Designing a minibinder against Group-specific protein

The target was Group-specific protein, possibly just one domain of it: MRKVINLSDERKTKMELLKRKSRRANLVKELNFMTLTEEPFLDIEDNDLFCKNVFSLLNTWENKVQLQGDSYKEHIQKSIQVLKETIDTLEIAPKQGRQLFFRGNEIEAVLVNVDEVFSHLHKIIELTKFSVGYGDFILVSENFNFGFCIERTEYYYELSVWGIS

The starting binder had 90 residues: MSEEDLTLSERLDAEAEEVLEILKELGVSEEGLDRFRYRNRKFNYVYAYDSDGPYEGERPKKSVRLEPDGRIRVTIPAPDIPPFIVYLDR

Modelled complex:
């Protein structure tokens, strides 16, 4: 049996895709201090697969370091300091990775130069919404052999770093 | 459309939308609403596509509760996966 397609639903779906495209373009503008490739985003299906693999890996990662603090602001400040200190000890890092950003109910995995993330760390932290406490800082290479992540749990922050030596 | 036709991901998103409206009525800040949206999206990526097997832990009821410390605790259960639990500031 063939159903009549609801034109209002079709327009709503197209509108949401256009809004996502606009948010992606705005994110590129926010990242104007970075050198981005011509196609820094994944198409929607590949983006979902990448994010699924990242969060599944992090959900089972056994070598997390719990970051302690007495207040929300202290947790964020300590997390930023740990990120900076970890960067100073890196012997090897990949040239490129995907930094995750949350915009308009979607997580975007943006291809970035890792050394540029490190040199502009405070700006990236702000753009991920980590500094205001609702986003995570997640940088993962496309082959998943390098990760540099801090996640907020309901009680503390957790550091996950791999592939640095 | 029946719930049998919805994926787990779609069902979780529908449950989250109902809770989001309740959180708005309770006066949760825009930052708190964004944290809820992010946590829901993250949870969906972990559990809605592949489960490692049946979940055998506690099966709490869906709830939105004000905690003694002033935070709001949200609980959204689903079949065969751990419940989605998040704490939000008002």
């Amino acid at each position: 049996m063939r159903k009549v397609i609801n034109l209002s639903d079709e327009r709503k779906t197209k509108m949401e895709l256009l809004k996502r495209k606009s948010r992606r373009a705005n994110l590129v503008k926010e990242l104007n201090f970075m050198t981005l490739t011509e196609e820094p985003f994944l198409d929607i299906e590949d983006n979902d697969l990448f994010c699924k693999n990242v969060f599944s890996l992090l959900n089972t990662w056994e070598n997390k370091v719990q970051l302690q603090g007495d207040s929300y602001k202290e947790h964020i400040q300590k997390s930023i300091q740990v990120l900076k200190e970890t960067i100073d000890t890196l012997e090897i890092a990949p040239k490129q990775g995907r930094q995750l950003f949350f915009r308009g109910n979607e997580i975007e995995a943006v291809l970035v130069n890792v050394d540029e993330v490190f040199s502009h760390l405070h700006k990236i932290i702000e753009l991920t919404k980590f500094s205001v406490g609702y986003g995570d800082f997640i940088l993962v290479s496309e082959n998943f052999n390098f990760g540099f992540c801090i996640e907020r749990t309901e009680y503390y922050y957790e550091l996950s770093v791999w592939g640095i030596s | 459309m029946s719930e049998e036709d919805l994926t787990l991901s779609e069902r979780l998103d529908a449950e989250a939308e109902e809770v989001l409206e309740i959180l708005k009525e309770l006066g949760v800040s825009e930052e708190g609403l964004d944290r809820f949206r992010y946590r829901n999206r993250k949870f969906n990526y972990v559990y809605a596509y592949d489960s490692d097997g049946p979940y055998e832990g506690e099966r709490p009821k869906k709830s939105v509760r004000l905690e003694p410390d002033g935070r709001i605790r949200v609980t959204i259960p689903a079949p065969d996966i751990p419940p989605f639990i998040v704490y939000l500031d008002r």

The site combined a hydrophobic patch, target Phe55, Phe102 and Ile107, with charged neighbours, including Asp48, Lys52, Asp136 and Glu151. The binder's second helix lay across it, while its strands met target Glu154. Every structure and outcome here came from computation, and none from experiment.

Each step made replacements in the binder and was compared with the reference, the best design up to then.

Step 1. Changing aspartate 34 to methionine, arginine 37 to glutamine and tyrosine 38 to tryptophan probably loosened binding, the model indicated. In the second helix, Trp38 kept the hydrogen bond to target Asp136 and reached Phe55, while Met34 reached target Phe102. But binder Arg41 lost its salt bridge to target Asp48, perhaps outweighing the added hydrophobic contact.

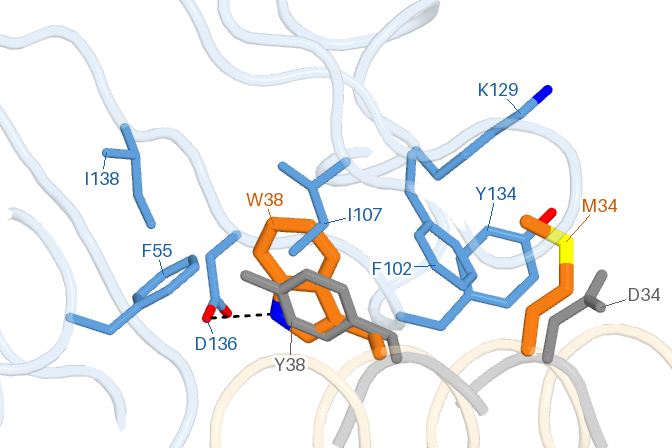
Tyrosine 38 to tryptophan and aspartate 34 to methionine near target Phe55, Phe102, Tyr134 and Asp136, with old side chains gray, new ones orange and target residues blue. In every panel, a dashed line is a polar contact in that particular model; the text follows the consensus of the predictions, so the two can differ.

Step 2. With glutamate 25 to arginine, lysine 42 to arginine and tyrosine 45 to leucine, the predicted interaction was favoured. Arg42 kept the salt bridges to target Asp136 and Glu151, and its broader charged head added a hydrogen bond to Asn59. Leu45 gave up tyrosine's hydrogen bond to target Asp48 but stayed against Asp48 and Phe55. Binder Arg35 gained a salt bridge to target Asp136 and hydrogen bonds to the backbone of Tyr134 and Arg152. Arg25, in the first helix, made no lasting contact. The richer polar network may explain the gain, and all three replacements entered the reference.

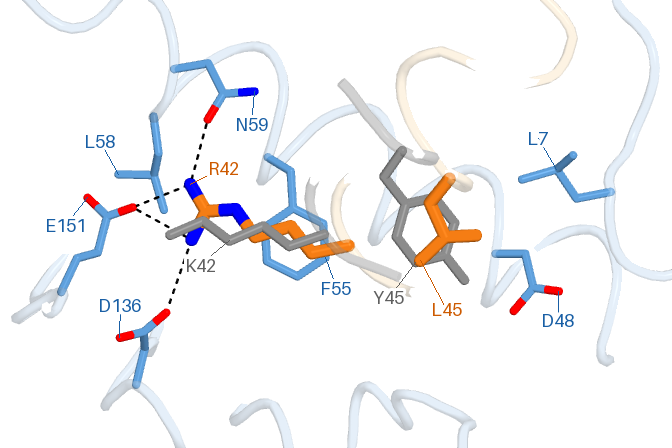
Tyrosine 45 to leucine and lysine 42 to arginine, with target Asp48, Phe55, Asn59, Asp136 and Glu151.

Step 3. Following arginine 35 to glutamine, arginine 42 to serine and tyrosine 49 to phenylalanine, the binder was predicted to bind more weakly. Gln35 and Ser42 still touched target Tyr134 and Phe55 respectively, but the arginines' salt bridges and hydrogen bonds vanished. Phe49 only grazed target Lys52. Binder Arg39 picked up target Asp136, apparently too little compensation for the charge removed from this acidic pair.

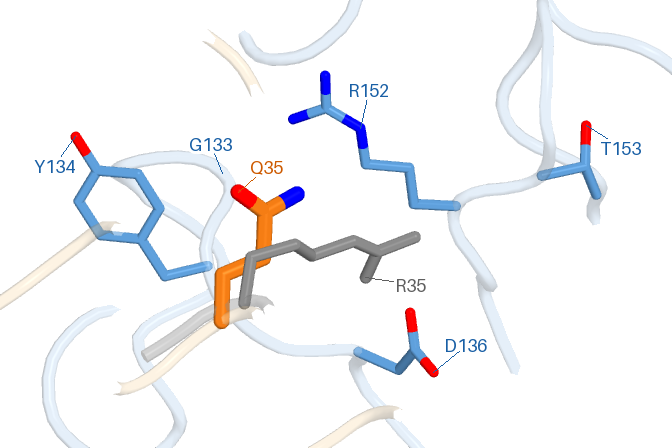
Arginine 35 to glutamine, with target Tyr134, Asp136 and Arg152.

Step 4. The next mutant carried asparagine 44 to tryptophan, tyrosine 49 to phenylalanine and aspartate 52 to lysine; predicted binding diminished. Phe49, in a binder loop, settled against target Asp48, Leu49 and Lys52, while the other two positions stayed out of steady contact. The interface gained contacts, so they did not explain the decline.

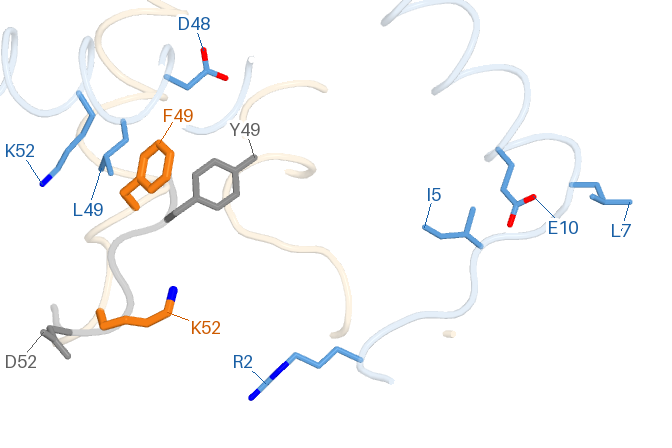
Tyrosine 49 to phenylalanine and aspartate 52 to lysine, with target Asp48, Leu49 and Lys52.

Step 5. For glutamate 31 to serine, arginine 37 to lysine and valine 46 to alanine, computed affinity declined. Lys37 still lay against target Phe102, and Ser31 remained peripheral. Valine had rested on target Phe55, which the smaller alanine merely brushed. Binder Arg35 also lost its backbone hydrogen bonds and its bridge to target Asp136. Either loss could have mattered, despite binder Tyr47 reaching target Asn59.

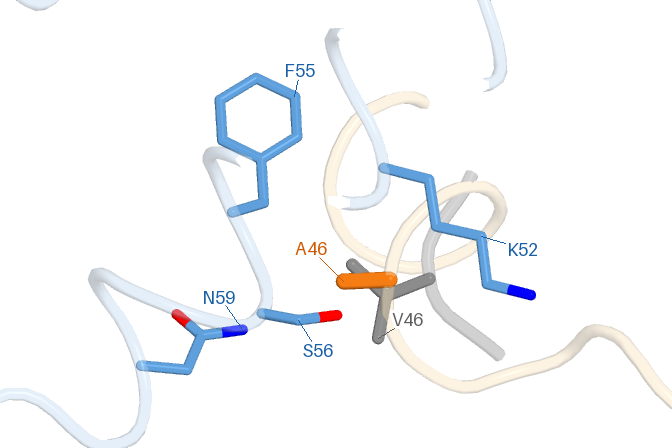
Valine 46 to alanine, with target Lys52, Phe55, Ser56 and Asn59.

Step 6. Relative to the reference, glutamate 31 to alanine with aspartate 52 to lysine seemed to strongly disfavour the modelled complex. The binder could no longer be placed reliably. Its Glu31 had only skimmed target Val132 and Tyr134, and its Asp52 had no regular partner, so direct contacts left this unexplained.

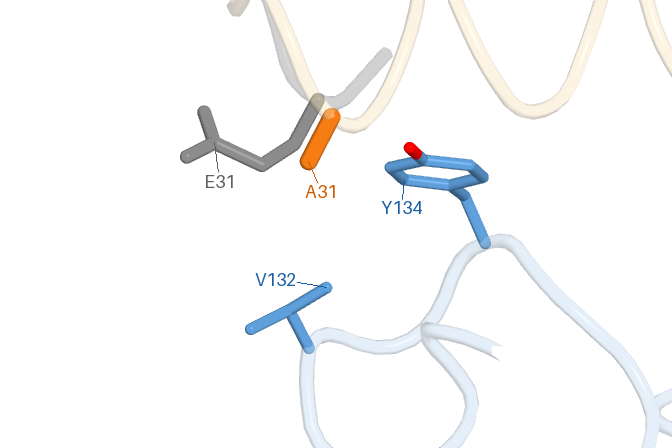
Glutamate 31 to alanine, overlaid on the reference pose, with target Val132 and Tyr134.

Step 7. Arginine 37 to isoleucine with asparagine 44 to leucine probably left binding much looser, since the prediction yielded no dependable arrangement. Arg37 had lain against target Phe102, while Asn44 had no steady contact. A short, branched isoleucine may have been a poor substitute for that flexible chain, though the replacements were not separated.

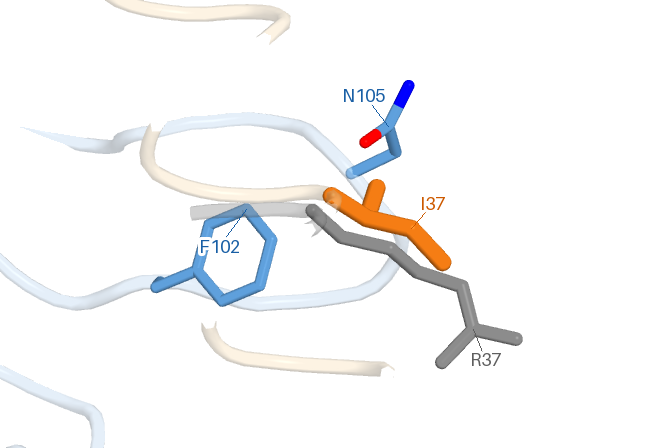
Arginine 37 to isoleucine, overlaid on the reference pose, with target Phe102 and Asn105.

Step 8. Under arginine 42 to phenylalanine and aspartate 52 to tyrosine, the computed interaction was heavily disfavoured. Phe42 still met target Phe55 but could not bond with Asn59, Asp136 or Glu151. Tyr52 found no partner, and binder Asp89 lost its bridge to target Arg152. As with serine earlier, removing the charge at 42 plausibly left the target's acids poorly compensated.

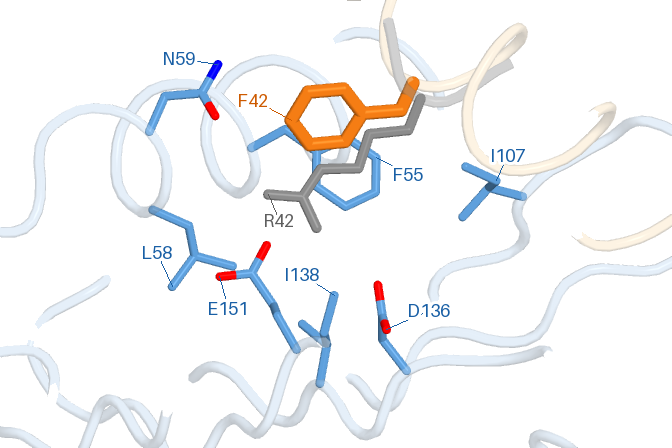
Arginine 42 to phenylalanine, with target Phe55, Asn59, Asp136 and Glu151.

Step 9. After glutamate 31 to alanine, tyrosine 38 to asparagine and leucine 45 to valine, expected binding was far weaker, with no trustworthy pose. Tyr38 had covered target Phe102 and Ile107 while hydrogen bonding to Asp136, and Leu45 had covered Phe55. Shortening both may have stripped the hydrophobic centre, although Ala31 had also featured in step 6.

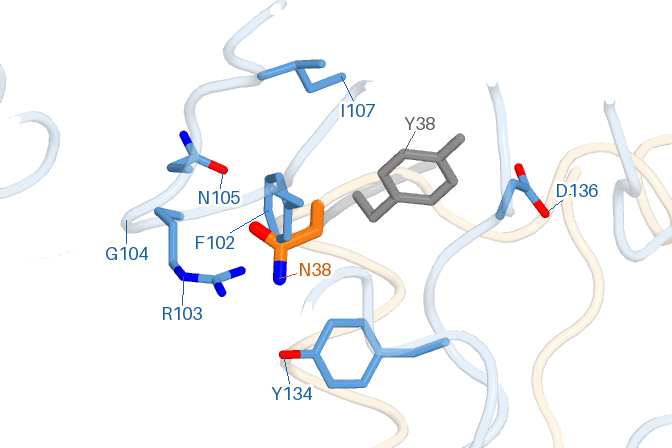
Tyrosine 38 to asparagine, overlaid on the reference pose, with target Phe102, Ile107 and Asp136.

Step 10. This mutant combined glutamate 31 to aspartate, arginine 37 to glutamate and leucine 45 to tyrosine; modelled binding diminished. Tyr45 recovered its hydrogen bond to target Asp48 and its contact with Cys51 and Ile107, and Asp31 stayed marginal. Glu37, however, scarcely reached target Phe102. That loss, with a charge reversal near an acidic surface, was a plausible cause.

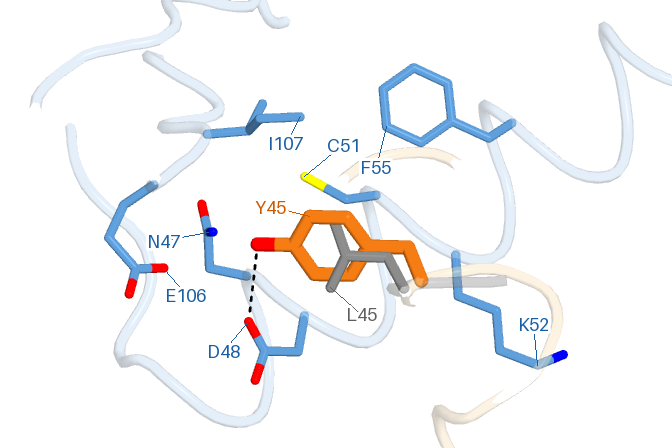
Leucine 45 to tyrosine, with target Asp48, Cys51, Phe55 and Ile107.

Step 11. For threonine 7 to tyrosine, glutamate 31 to phenylalanine and serine 51 to glutamate, predicted affinity fell sharply, and the binder's placement became uncertain. Of the three, only Glu31 had touched the target, and lightly. Every variant replacing it had fared worse, but always with other changes, so its role remained unresolved.

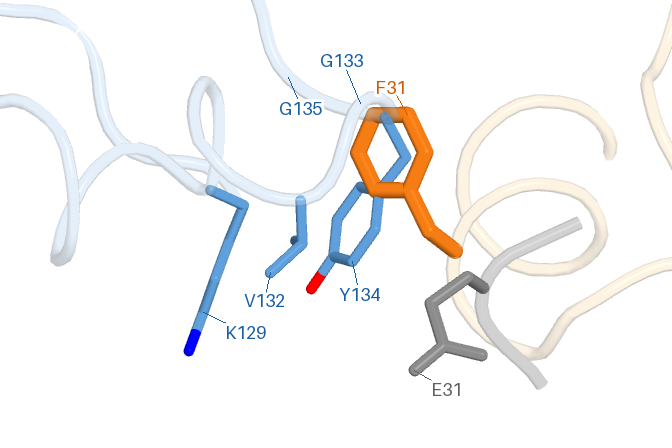
Glutamate 31 to phenylalanine, overlaid on the reference pose, with target Val132 and Tyr134.

Step 12. Against the reference, aspartate 34 to glutamate, arginine 42 to lysine and lysine 62 to proline seemed to leave predicted complex formation about the same. Glu34 kept target Tyr134, and Pro62 stayed clear. Lys42 lost the hydrogen bond to target Asn59 but held the bridges to Asp136 and Glu151, suggesting that charge mattered most there. Binder Arg35 traded its polar bonds for a bridge to target Glu154. The reference stood.

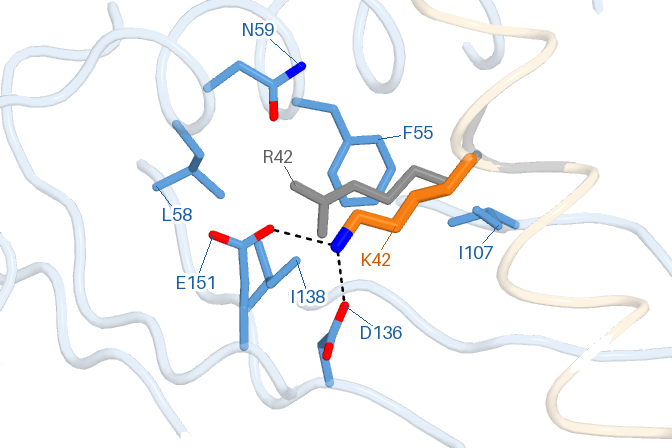
Arginine 42 to lysine, with target Phe55, Asn59, Asp136 and Glu151.

Step 13. Tyrosine 49 to leucine with serine 63 to valine probably tightened binding, according to the model. In the reference, Tyr49 had no steady contact, whereas Leu49 nestled against target Asp48 and Lys52, presumably along their carbon stems. Val63 made no contact but may have steadied its strand, as valine often does. Phenylalanine at 49 had made similar contacts in a losing variant, so contact alone could not settle the credit. Both replacements joined the reference.

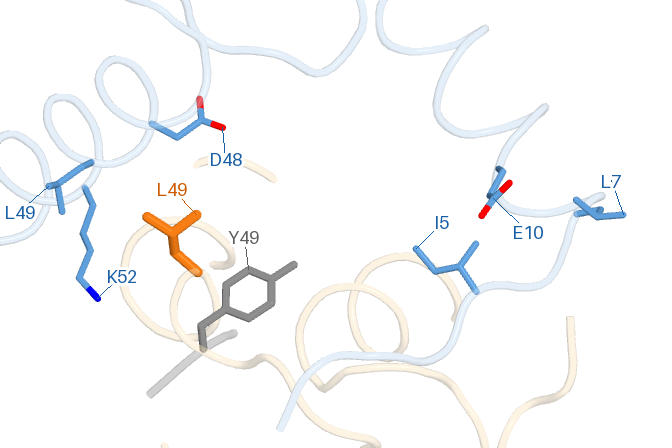
Tyrosine 49 to leucine, with target Asp48, Leu49 and Lys52.

Step 14. With glycine 32 to tryptophan and serine 51 to asparagine, the predicted interaction was strongly disfavoured, and no reliable complex emerged. Neither original residue had steadily touched the target. Gly32 sat in the second helix, where a bulky ring might have disturbed the binder's own packing.

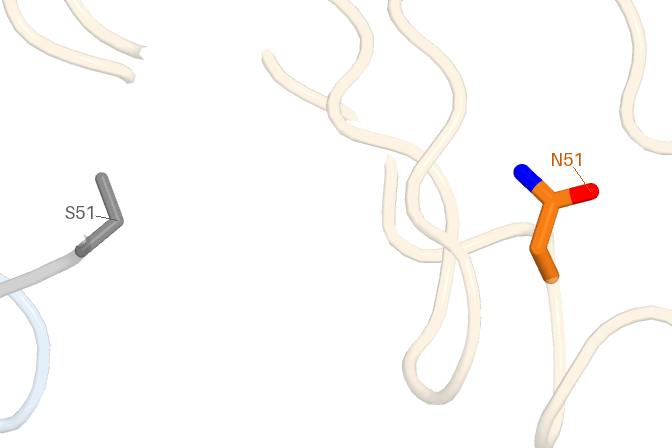
Serine 51 to asparagine, overlaid on the reference pose, with no target residue close enough to draw.

Step 15. Following glycine 32 to tryptophan and isoleucine 72 to valine, computed binding was much weaker, again without a credible pose. Ile72, in the second strand, had no lasting target contact, and its replacement was conservative. Suspicion therefore fell on the tryptophan.

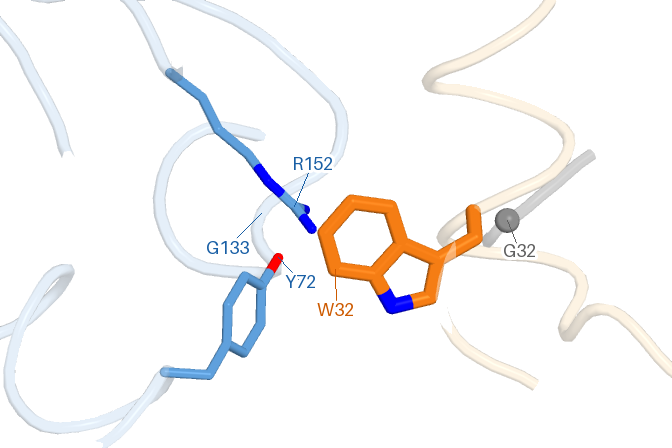
Glycine 32 to tryptophan, overlaid on the reference pose, with target Tyr72, Gly133 and Arg152.

Step 16. Another mutant paired glycine 32 to tryptophan with aspartate 89 to glutamate; expected binding was greatly diminished, and the pose was uncertain. Asp89, near the binder's end, had formed a salt bridge with target Arg152. Glutamate preserved that charge, which again pointed towards position 32.

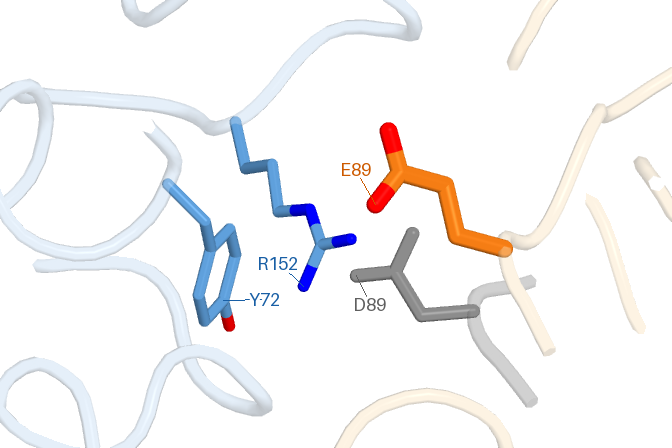
Aspartate 89 to glutamate, overlaid on the reference pose, with target Tyr72 and Arg152.

Step 17. For glycine 32 to tryptophan, glutamate 67 to leucine and aspartate 89 to glutamate, modelled affinity dropped steeply. The binder shifted, and none of the new side chains held the target. Position 89 lost target Arg152, binder Leu49 left target Lys52, and binder Arg71 released the backbone of target Glu154. Trp32 was the likeliest cause, though it was never tried alone.

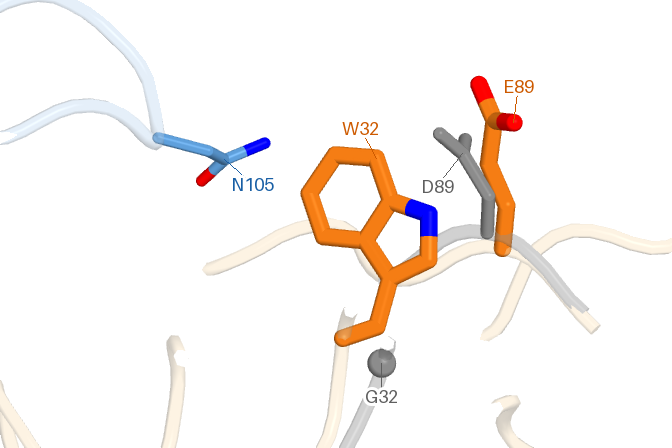
Aspartate 89 to glutamate and glycine 32 to tryptophan, with the reference overlaid on the new pose and target Asn105 drawn.

The best design was the one from step 13: MSEEDLTLSERLDAEAEEVLEILKRLGVSEEGLDRFRYRNRRFNLVYALDSDGPYEGERPKKVVRLEPDGRIRVTIPAPDIPPFIVYLDR

It carried Arg25, Arg42, Leu45, Leu49 and Val63, and was predicted to bind better than the start, with a confidently modelled interface.

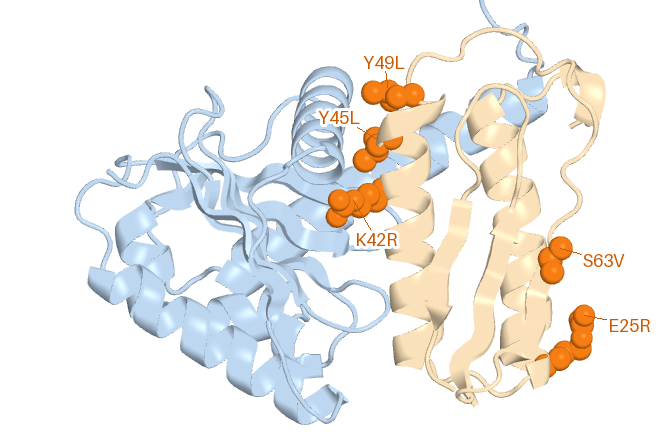
The final complex, target pale blue and binder pale orange, with side chains differing from the start as orange spheres.

For this target, the predictions favoured a helix offering both hydrophobic bulk and positive charge. Binder Tyr38 covered target Phe102 and Ile107 while bonding to Asp136, Arg37 lay along target Phe102, and Leu45 and Val46 covered target Phe55. Position 42 wanted arginine or lysine for target Asp136 and Glu151, supported by binder Arg35 at Asp136 and Arg41 at Asp48 and Glu106. At the edges, binder Leu49 and Asp50 met target Lys52, Arg71 and Tyr87 met target Glu154, and Asp89 paired with target Arg152.

The predictions argued most consistently against tryptophan at binder position 32 and an uncharged residue at 42. More tentatively, since replacements always came together, they discouraged shrinking 38 or 46, removing the charge at 35, and replacing Glu31, Arg37 or Asp52.